# Shaping a nanobody against a helix-turn-helix regulator

The target is a helix-turn-helix transcriptional regulator from Parachlamydiales, possibly just one domain of the full protein. The site is largely helical, mixing hydrophobic side chains with charged and polar ones.

Target sequence: MSVDRFIEECFGDLPRWAVTLQGLRNREGLTQKKLGEIIGVEQTNISKMEWGKRHIGKQLAMRIAKVFDIDYRLFL

Starting nanobody: QVQLQESGGGLVQPGGSLRLSCAASGRLSNVIMVSWFRQAPGKEREFVAVAAWNDDDKFYADSVQGRFTVSRDDAKNTVYLQMNSLKPEDTAVYYCAILTINLLGKVDVYWGQGTQVTVSA

Predicted starting complex, target first:
């Protein structure tokens, strides 16, 4: 089973960027609250982004990418 | 790089309970989610439940909501699926799977071998 199919089965139409955000945060051991403190976003908006209920804007994507040292396009 | 071993399957009567285990070993630092899927004879593999590795977030398929519970023992790196009020339609091979993400943001899935659950009418 492909990664895209796995994500679709688990979450329906959850975007790959939402899974990526959740995964990177969990890999670094950050809570949603702590990540929000670092990038200037409330915890509830982090949760909405991770579950595909709020889009990640380009400027915010760049800030998040700096935290995780990755390409910000993974969030678009 | 990650190995998963399911156990705890068996034969149970309708209305009974069973707890499945998924022991994870290997390189676990990249794990972000653990999931349970099942496959009944002649059907496609279907989602049962998913849990975040480091948070309390959990989601269940509608068909098992309220009957199945995912839990985790961090000391043993083991994930459990508690299945209550079992029905014949729950008969399937149950698989655990994990989702990993690497330093470049690439996501991969690893599967266990499966454990048979049979609910006899």
């Amino acid at each position: 089973m492909s990664v895209d199919r796995f994500i679709e089965e688990c979450f329906g139409d959850l975007p790959r960027w939402a899974v990526t955000l959740q995964g990177l945060r969990n890999r670094e051991g950050l809570t949603q609250k702590k990540l929000g403190e670092i990038i200037g976003v409330e915890q509830t908006n982090i949760s909405k982004m991770e579950w595909g209920k709020r889009h990640i804007g380009k400027q915010l994507a760049m800030r998040i990418a700096k935290v995780f040292d990755i390409d910000y396009r993974l969030f678009l | 790089q990650v190995q998963l071993q399911e156990s705890g399957g068996g034969l149970v009567q309708p209305g009974g309970s069973l707890r499945l285990s998924c022991a994870a070993s290997g390189r676990l630092s990249n794990v972000i989610m653990v999931s349970w899927f099942r496959q009944a004879p002649g059907k496609e593999r279907e989602f049962v439940a998913v849990a975040a590795w480091n948070d309390d977030d959990k989601f269940y398929a509608d068909s098992v909501q309220g009957r199945f519970t995912v839990s985790r023992d961090d000391a043993k790196n083991t994930v459990y699926l508690q299945m209550n009020s079992l029905k014949p339609e729950d008969t399937a091979v149950y698989y655990c799977a994990i989702l990993t993400i690497n330093l470049l943001g690439k996501v991969d899935v690893y599967w266990g071998q499966g454990t048979q659950v049979t609910v006899s009418a």

Numbering runs sequentially along each chain, with no antibody scheme. All structures and binding effects here are computed, and none has been measured. Each design is built from, and compared with, the best so far, called the working design. The starting nanobody has no reliably modelled position on the target.

## The nanobody's three CDR loops

Does S35A reduce the binder's affinity? No, predicted affinity seems steady. Removing this CDR1 hydroxyl leaves the nanobody without a dependable pose, so there are no contacts to interpret.

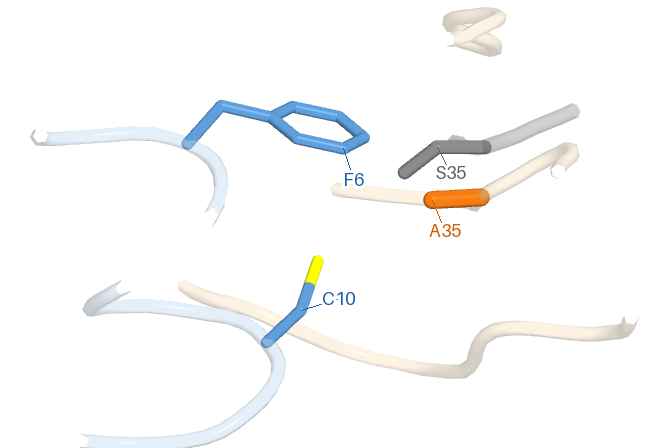
S35A near target Phe6 and Cys10, with the old side chain gray, the new one orange and target residues blue. Each close-up shows one of several predicted models, with close polar atoms joined by dashes; the text follows the consensus of the predictions, so the two can differ.

Is it true that S35L+A52P binds more poorly? Yes, it is predicted to. Leucine adds bulk in CDR1 and proline restricts the CDR2 backbone, but with neither design convincingly docked, the cause is unclear.

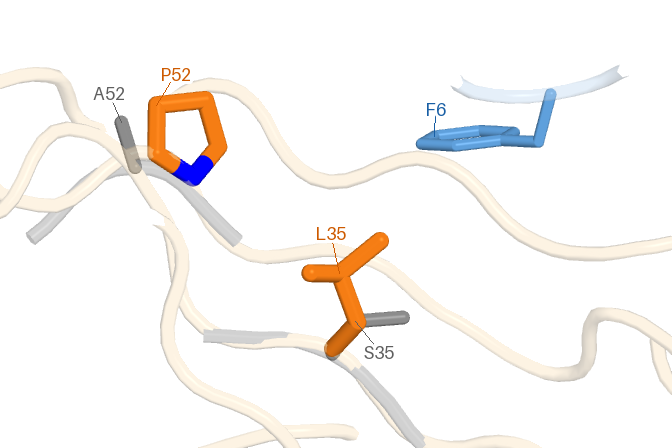
S35L+A52P in an overlay of the two designs, with target Phe6.

Should we expect L103V to boost binding? No, expect no change. Shortening this CDR3 side chain leaves the placement just as uncertain, and the starting sequence remains the working design.

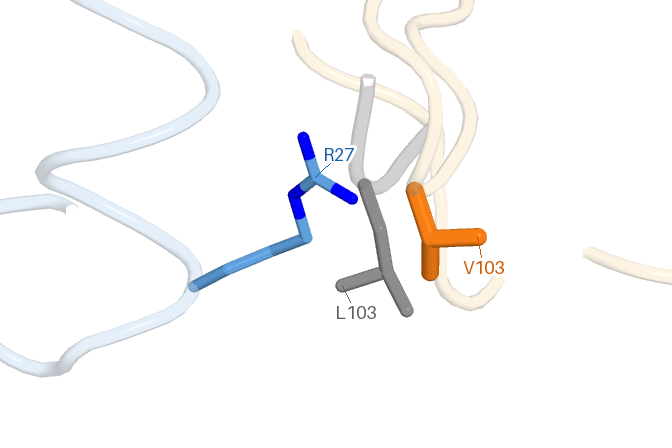
L103V with target Arg27.

Is M33F a better binder, a worse one or an equivalent? A far better one, by prediction. A credible pose emerges, with the new CDR1 phenylalanine against target Phe11 and Gly23. A rigid ring probably suits this spot better than flexible methionine, since it can meet another aromatic and lie close to a glycine. M33F joins the working design.

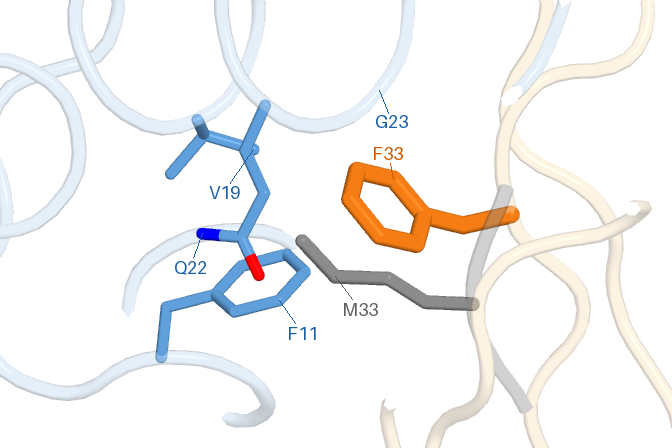
M33F with target Phe11, Val19, Gln22 and Gly23.

## Around the target's Phe6

Could S35G+L99S give a tighter hold? No, the modelled hold is far looser. Binder Ser35 and CDR3's Leu99 both rest against target Phe6, and with both trimmed the pose is no longer reliable. Lost packing is a plausible cause, though either replacement could be responsible.

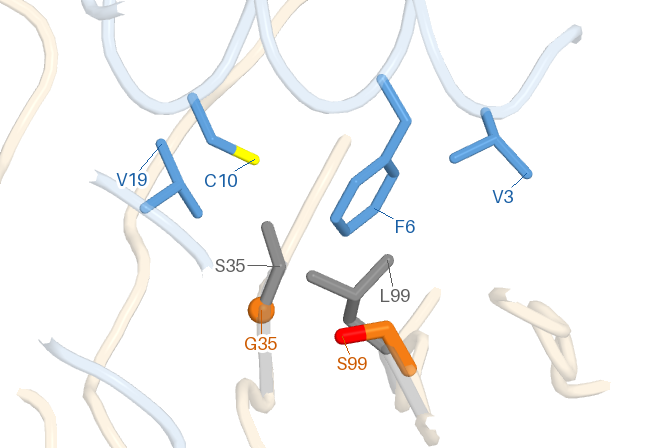
S35G+L99S in overlay, with target Val3, Phe6, Cys10 and Val19.

Does V109I give the target a stronger partner? No, an equivalent one in the model. Valine and isoleucine at this CDR3 position both touch target Val3 and Phe6. Binder Phe59 also picks up target Phe11, but with no net benefit, valine stays.

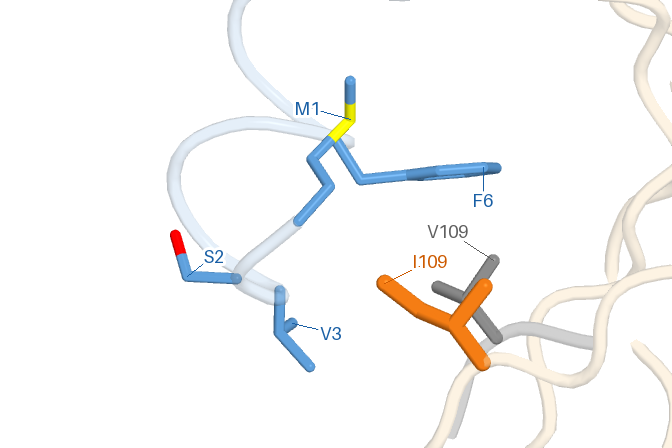
V109I with target Met1, Ser2, Val3 and Phe6.

Does L99K lower affinity? Yes, predicted affinity drops sharply, and the nanobody loses its defined position. This single replacement shows that position 99 matters. Lysine likely brings a charge into the greasy surroundings of target Phe6, where shedding water is costly.

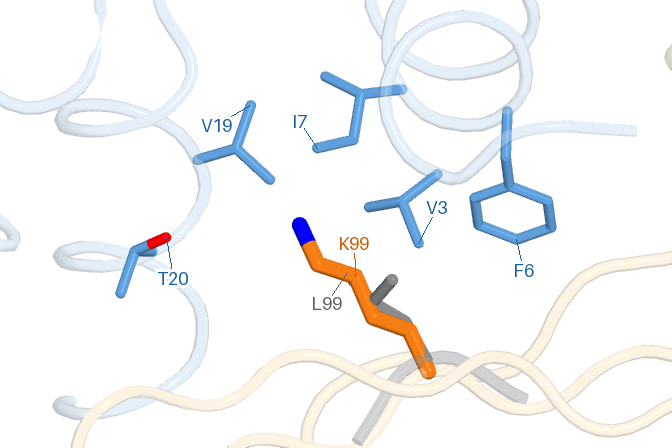
L99K in overlay, with target Val3, Phe6, Ile7, Val19 and Thr20.

Is L99F+I101G a poorer binder than the working design? Yes, far poorer by computation, with no trustworthy pose. Binder Ile101 had covered target Leu24 and Leu74 while its backbone hydrogen-bonded to Arg27. Glycine removes that side chain and loosens CDR3, while a ring at 99 may crowd Phe6. The two effects cannot be separated.

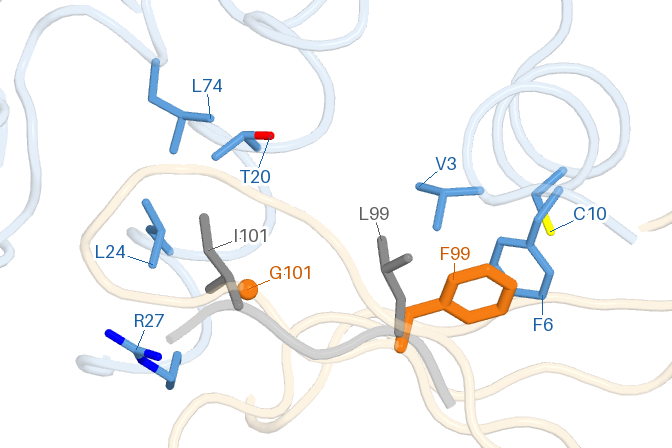
L99F+I101G in overlay, with target Phe6, Leu24, Arg27 and Leu74.

Can we expect a boost from S35R+L103I? No, expect a steep decline, again without a settled pose. Binder Leu103 only grazes target Asp69, Ile70 and Asp71, and its replacement is conservative. The likelier culprit is a long, charged arginine where little Ser35 sat against Phe6.

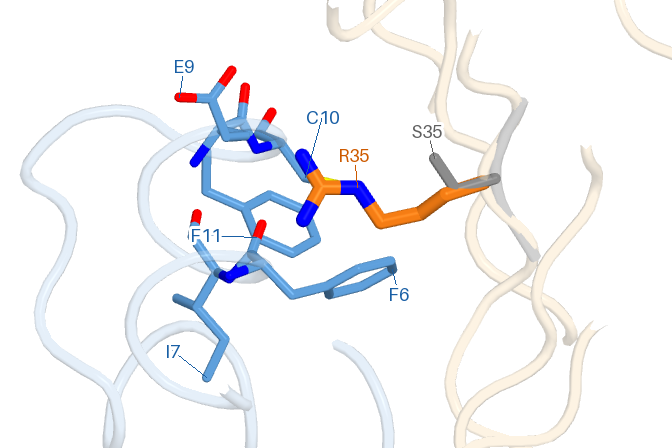
S35R in overlay, with target Phe6, Ile7, Glu9, Cys10 and Phe11.

## Across the CDR loops, from Phe6 to Arg27

How does N30D+L103V compare: better, worse or equivalent? Its predicted binding is equivalent. In CDR1, a faint contact with target Arg27 becomes a backbone hydrogen bond, while binder Val103 still only skims Asp69 and Ile70. A new hydrogen bond need not bring a gain, and neither replacement is kept.

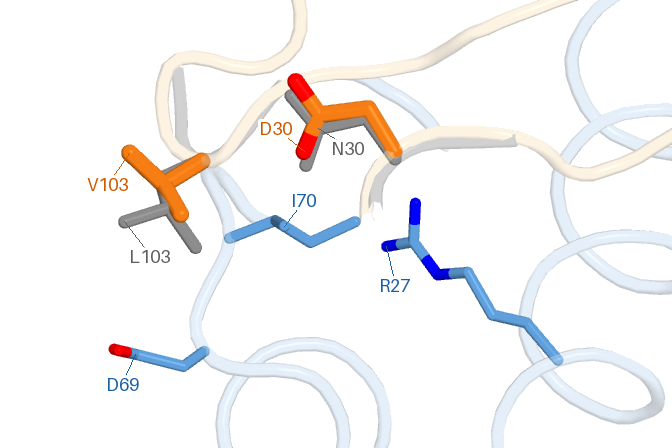
N30D+L103V with target Arg27, Asp69 and Ile70.

Might L99H+L104I tighten the grip? No, the computed grip is much looser and the pose uncertain. Binder Leu104 hardly reaches target Asp71, so suspicion falls on the polar histidine replacing leucine beside Phe6. Every design that changes Leu99 has fared badly, although only lysine was tried alone.

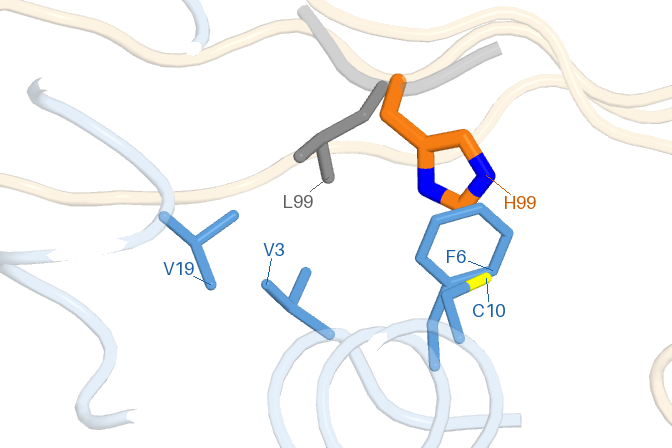
L99H in overlay, with target Val3, Phe6, Cys10 and Val19.

Would V50S+N102D make a stronger partner? No, a weaker one is predicted. CDR2's Val50 sits against target Cys10 and Phe11, whereas serine keeps no consistent contact. Binder position 102 stays marginal, brushing Arg27 as well as Ile70. The lost hydrophobic contact seems the better explanation.

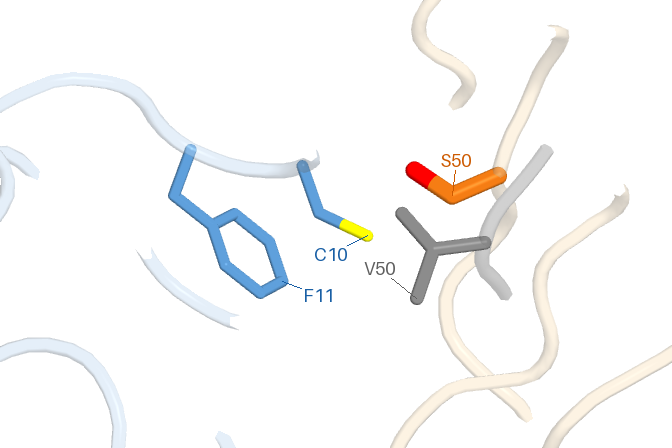
V50S with target Cys10 and Phe11.

## CDR2 and the target's Arg25 and Asn26

Does S29D+D55T cost any affinity? No, modelled affinity holds about level. Binder Thr55 keeps aspartate's packing on target Asn26 and adds a hydrogen bond, while position 29 remains at the fringe of Arg27. Exposed polar contacts compete with water, which may explain the lack of gain. The working design still carries only M33F.

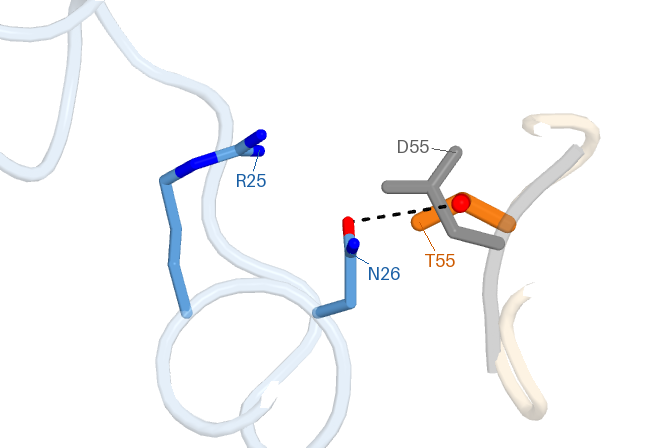
D55T with target Arg25 and Asn26.

Is it the case that N54D+D55S binds more poorly? No, it is predicted to bind more strongly. Binder Asn54 had hydrogen-bonded to the backbone of target Arg27. Aspartate instead forms a salt bridge with Arg25 and leans on Asn26, which Ser55 lets go.

The interface also adjusts. Binder Phe33 and Asp57 reach target Trp51, and Phe59 meets Phe11, while Ile32 leaves Arg27, Phe33 leaves Gly23 and Ala97 leaves Phe6. The charge pair is an appealing explanation, but the gain belongs to both replacements together, and both are carried forward.

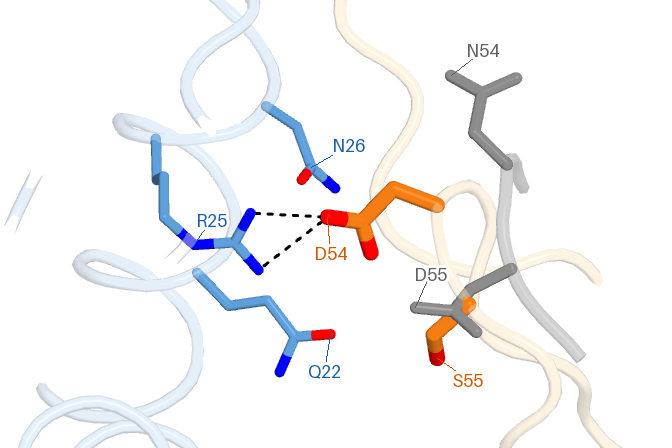
N54D+D55S in overlay, with target Gln22, Arg25 and Asn26.

## The helix from Val19 to Arg27

Should I32F+S35V boost binding? No, a large decline is expected. Binder Ile32 touched target Gln22 and Gly23, but phenylalanine keeps only Gln22. Val35 still meets Phe6, yet the pose shifts, and binder Phe37, Phe47 and Val50 lose target Met1, Glu9 and Cys10, respectively. One of the larger side chains may be levering the surfaces apart.

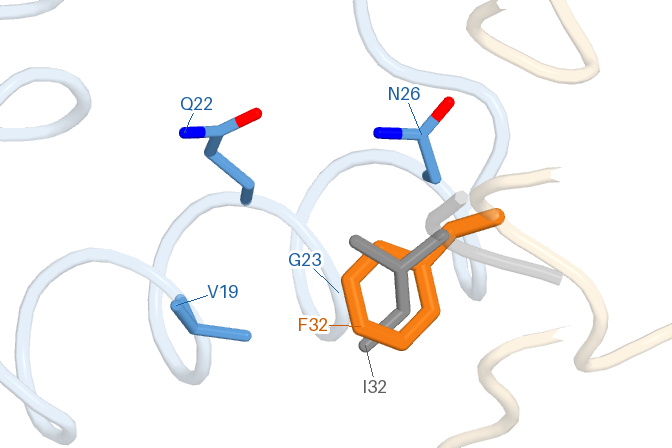
I32F with target Val19, Gln22, Gly23 and Asn26.

Is V31W+I101E better, worse or much the same? Far worse, the model says. Binder position 31 scarcely contacts target Asn26 with either side chain. Ile101, however, spanned Thr20, Gly23, Leu24 and Arg27, while glutamate retains just Gly23 and a hydrogen bond to the Leu24 backbone. Binder Asn102 also loses its backbone bond to Arg27. A carboxylate probably substitutes poorly for that broad nonpolar contact.

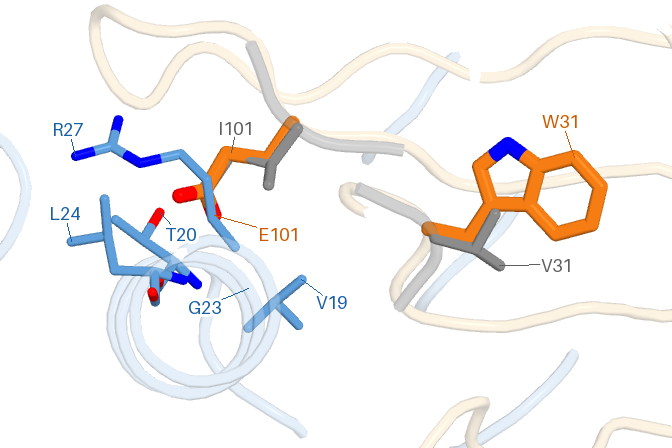
V31W+I101E with target Val19, Thr20, Gly23, Leu24 and Arg27.

Could I32F+V107L give a firmer hold? Yes, a firmer hold is predicted. Binder Phe32 now extends isoleucine's footprint on target Gln22 and Gly23 to Val19 and Asn26. In CDR3, Leu107 keeps valine's contact with Val3 and adds Arg16 and Val19, while Val109 gains a contact with Val3. Both replacements enter the working design.

Neither can claim the credit alone. Still, I32F has now appeared with opposite outcomes, suggesting that S35V caused the earlier trouble or that the ring needs Leu107 nearby.

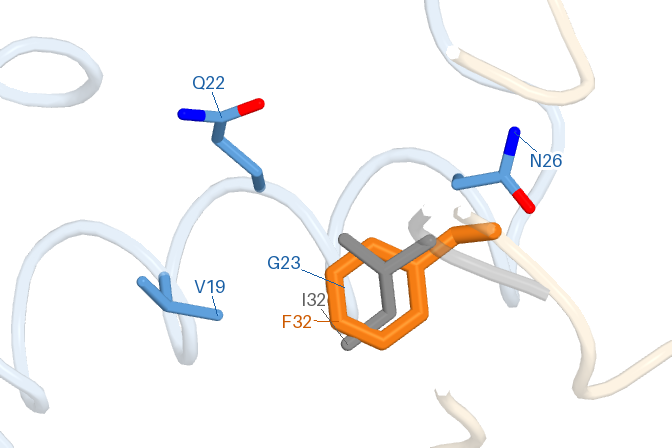
I32F with target Val19, Gln22, Gly23 and Asn26.

Does F32N offer the target a stronger partner? No, a much weaker one by prediction. Asparagine touches target Gly23 and hydrogen-bonds to its backbone, but gives up Val19, Gln22 and Asn26. Broad coverage of this helix appears to be worth more than one polar bond, so Phe32 stays.

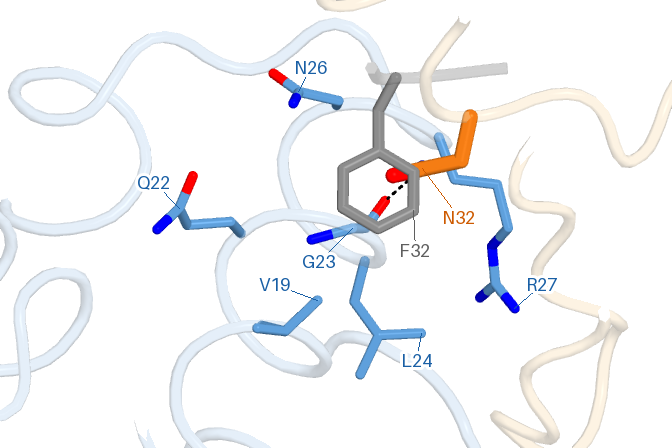
F32N with target Val19, Gln22, Gly23, Leu24, Asn26 and Arg27.

Does D54I reduce affinity? Yes, computed affinity falls. Isoleucine rests on target Asn26 and Arg27 but cannot keep the salt bridge to Arg25. Binder Asn30 gains a hydrogen bond to Arg27, while Phe32 slides from Val19, Gln22 and Asn26 toward Leu24 and Arg27. Aspartate may therefore both supply a charge partner and help position CDR1, and it is retained.

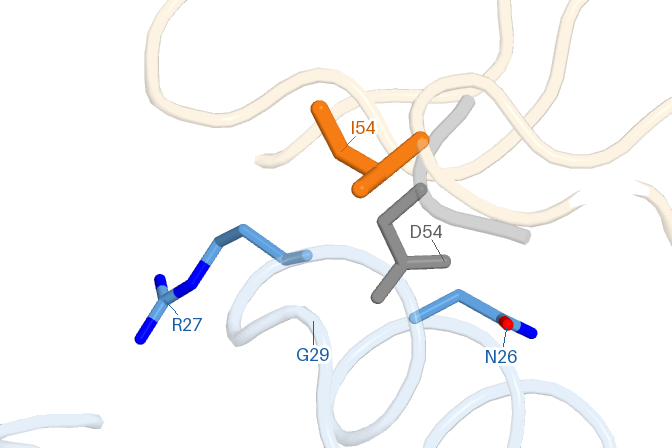
D54I in overlay, with target Asn26, Arg27 and Gly29.

## The whole interface

The best design overall carries I32F+M33F+N54D+D55S+V107L. It is predicted to bind far better than the starting nanobody, with a confidently modelled interface.

Final sequence: QVQLQESGGGLVQPGGSLRLSCAASGRLSNVFFVSWFRQAPGKEREFVAVAAWDSDDKFYADSVQGRFTVSRDDAKNTVYLQMNSLKPEDTAVYYCAILTINLLGKLDVYWGQGTQVTVSA

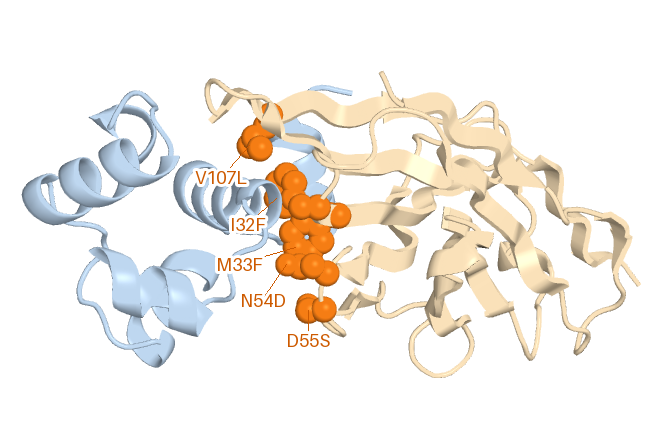
The final complex, with the target pale blue, the binder pale orange and side chains that differ from the start as orange spheres.

The predictions favor two aromatic side chains in CDR1: Phe32 along the target helix from Val19 to Asn26, and Phe33 against target Phe11, Gln22 and Trp51. In CDR2, they favor an acidic residue at 54 facing target Arg25.

They also favor aliphatic side chains at binder Leu99 against Phe6, Ile101 around Leu24, Val50 against Cys10 and Phe11, and Leu107 against Val3 and Val19. Only for position 99 does a single replacement support this. Small Ser35 looks safest beside Phe6, while 109 accepts valine or isoleucine.

The framework contributes too, though it was never varied. Binder Phe37, Phe47 and Trp111 cover the target's N-terminal stretch, and Glu44 pairs with target Arg5.

The predictions argue against charge at 99, a small polar residue at 32 and loss of the acid at 54. More tentatively, they discourage bulk at 35 and polar replacements at 50 or 101. Designs adding hydrogen bonds at the rim showed no computed gain, so close hydrophobic packing, backed by a well-placed salt bridge, looks the better priority.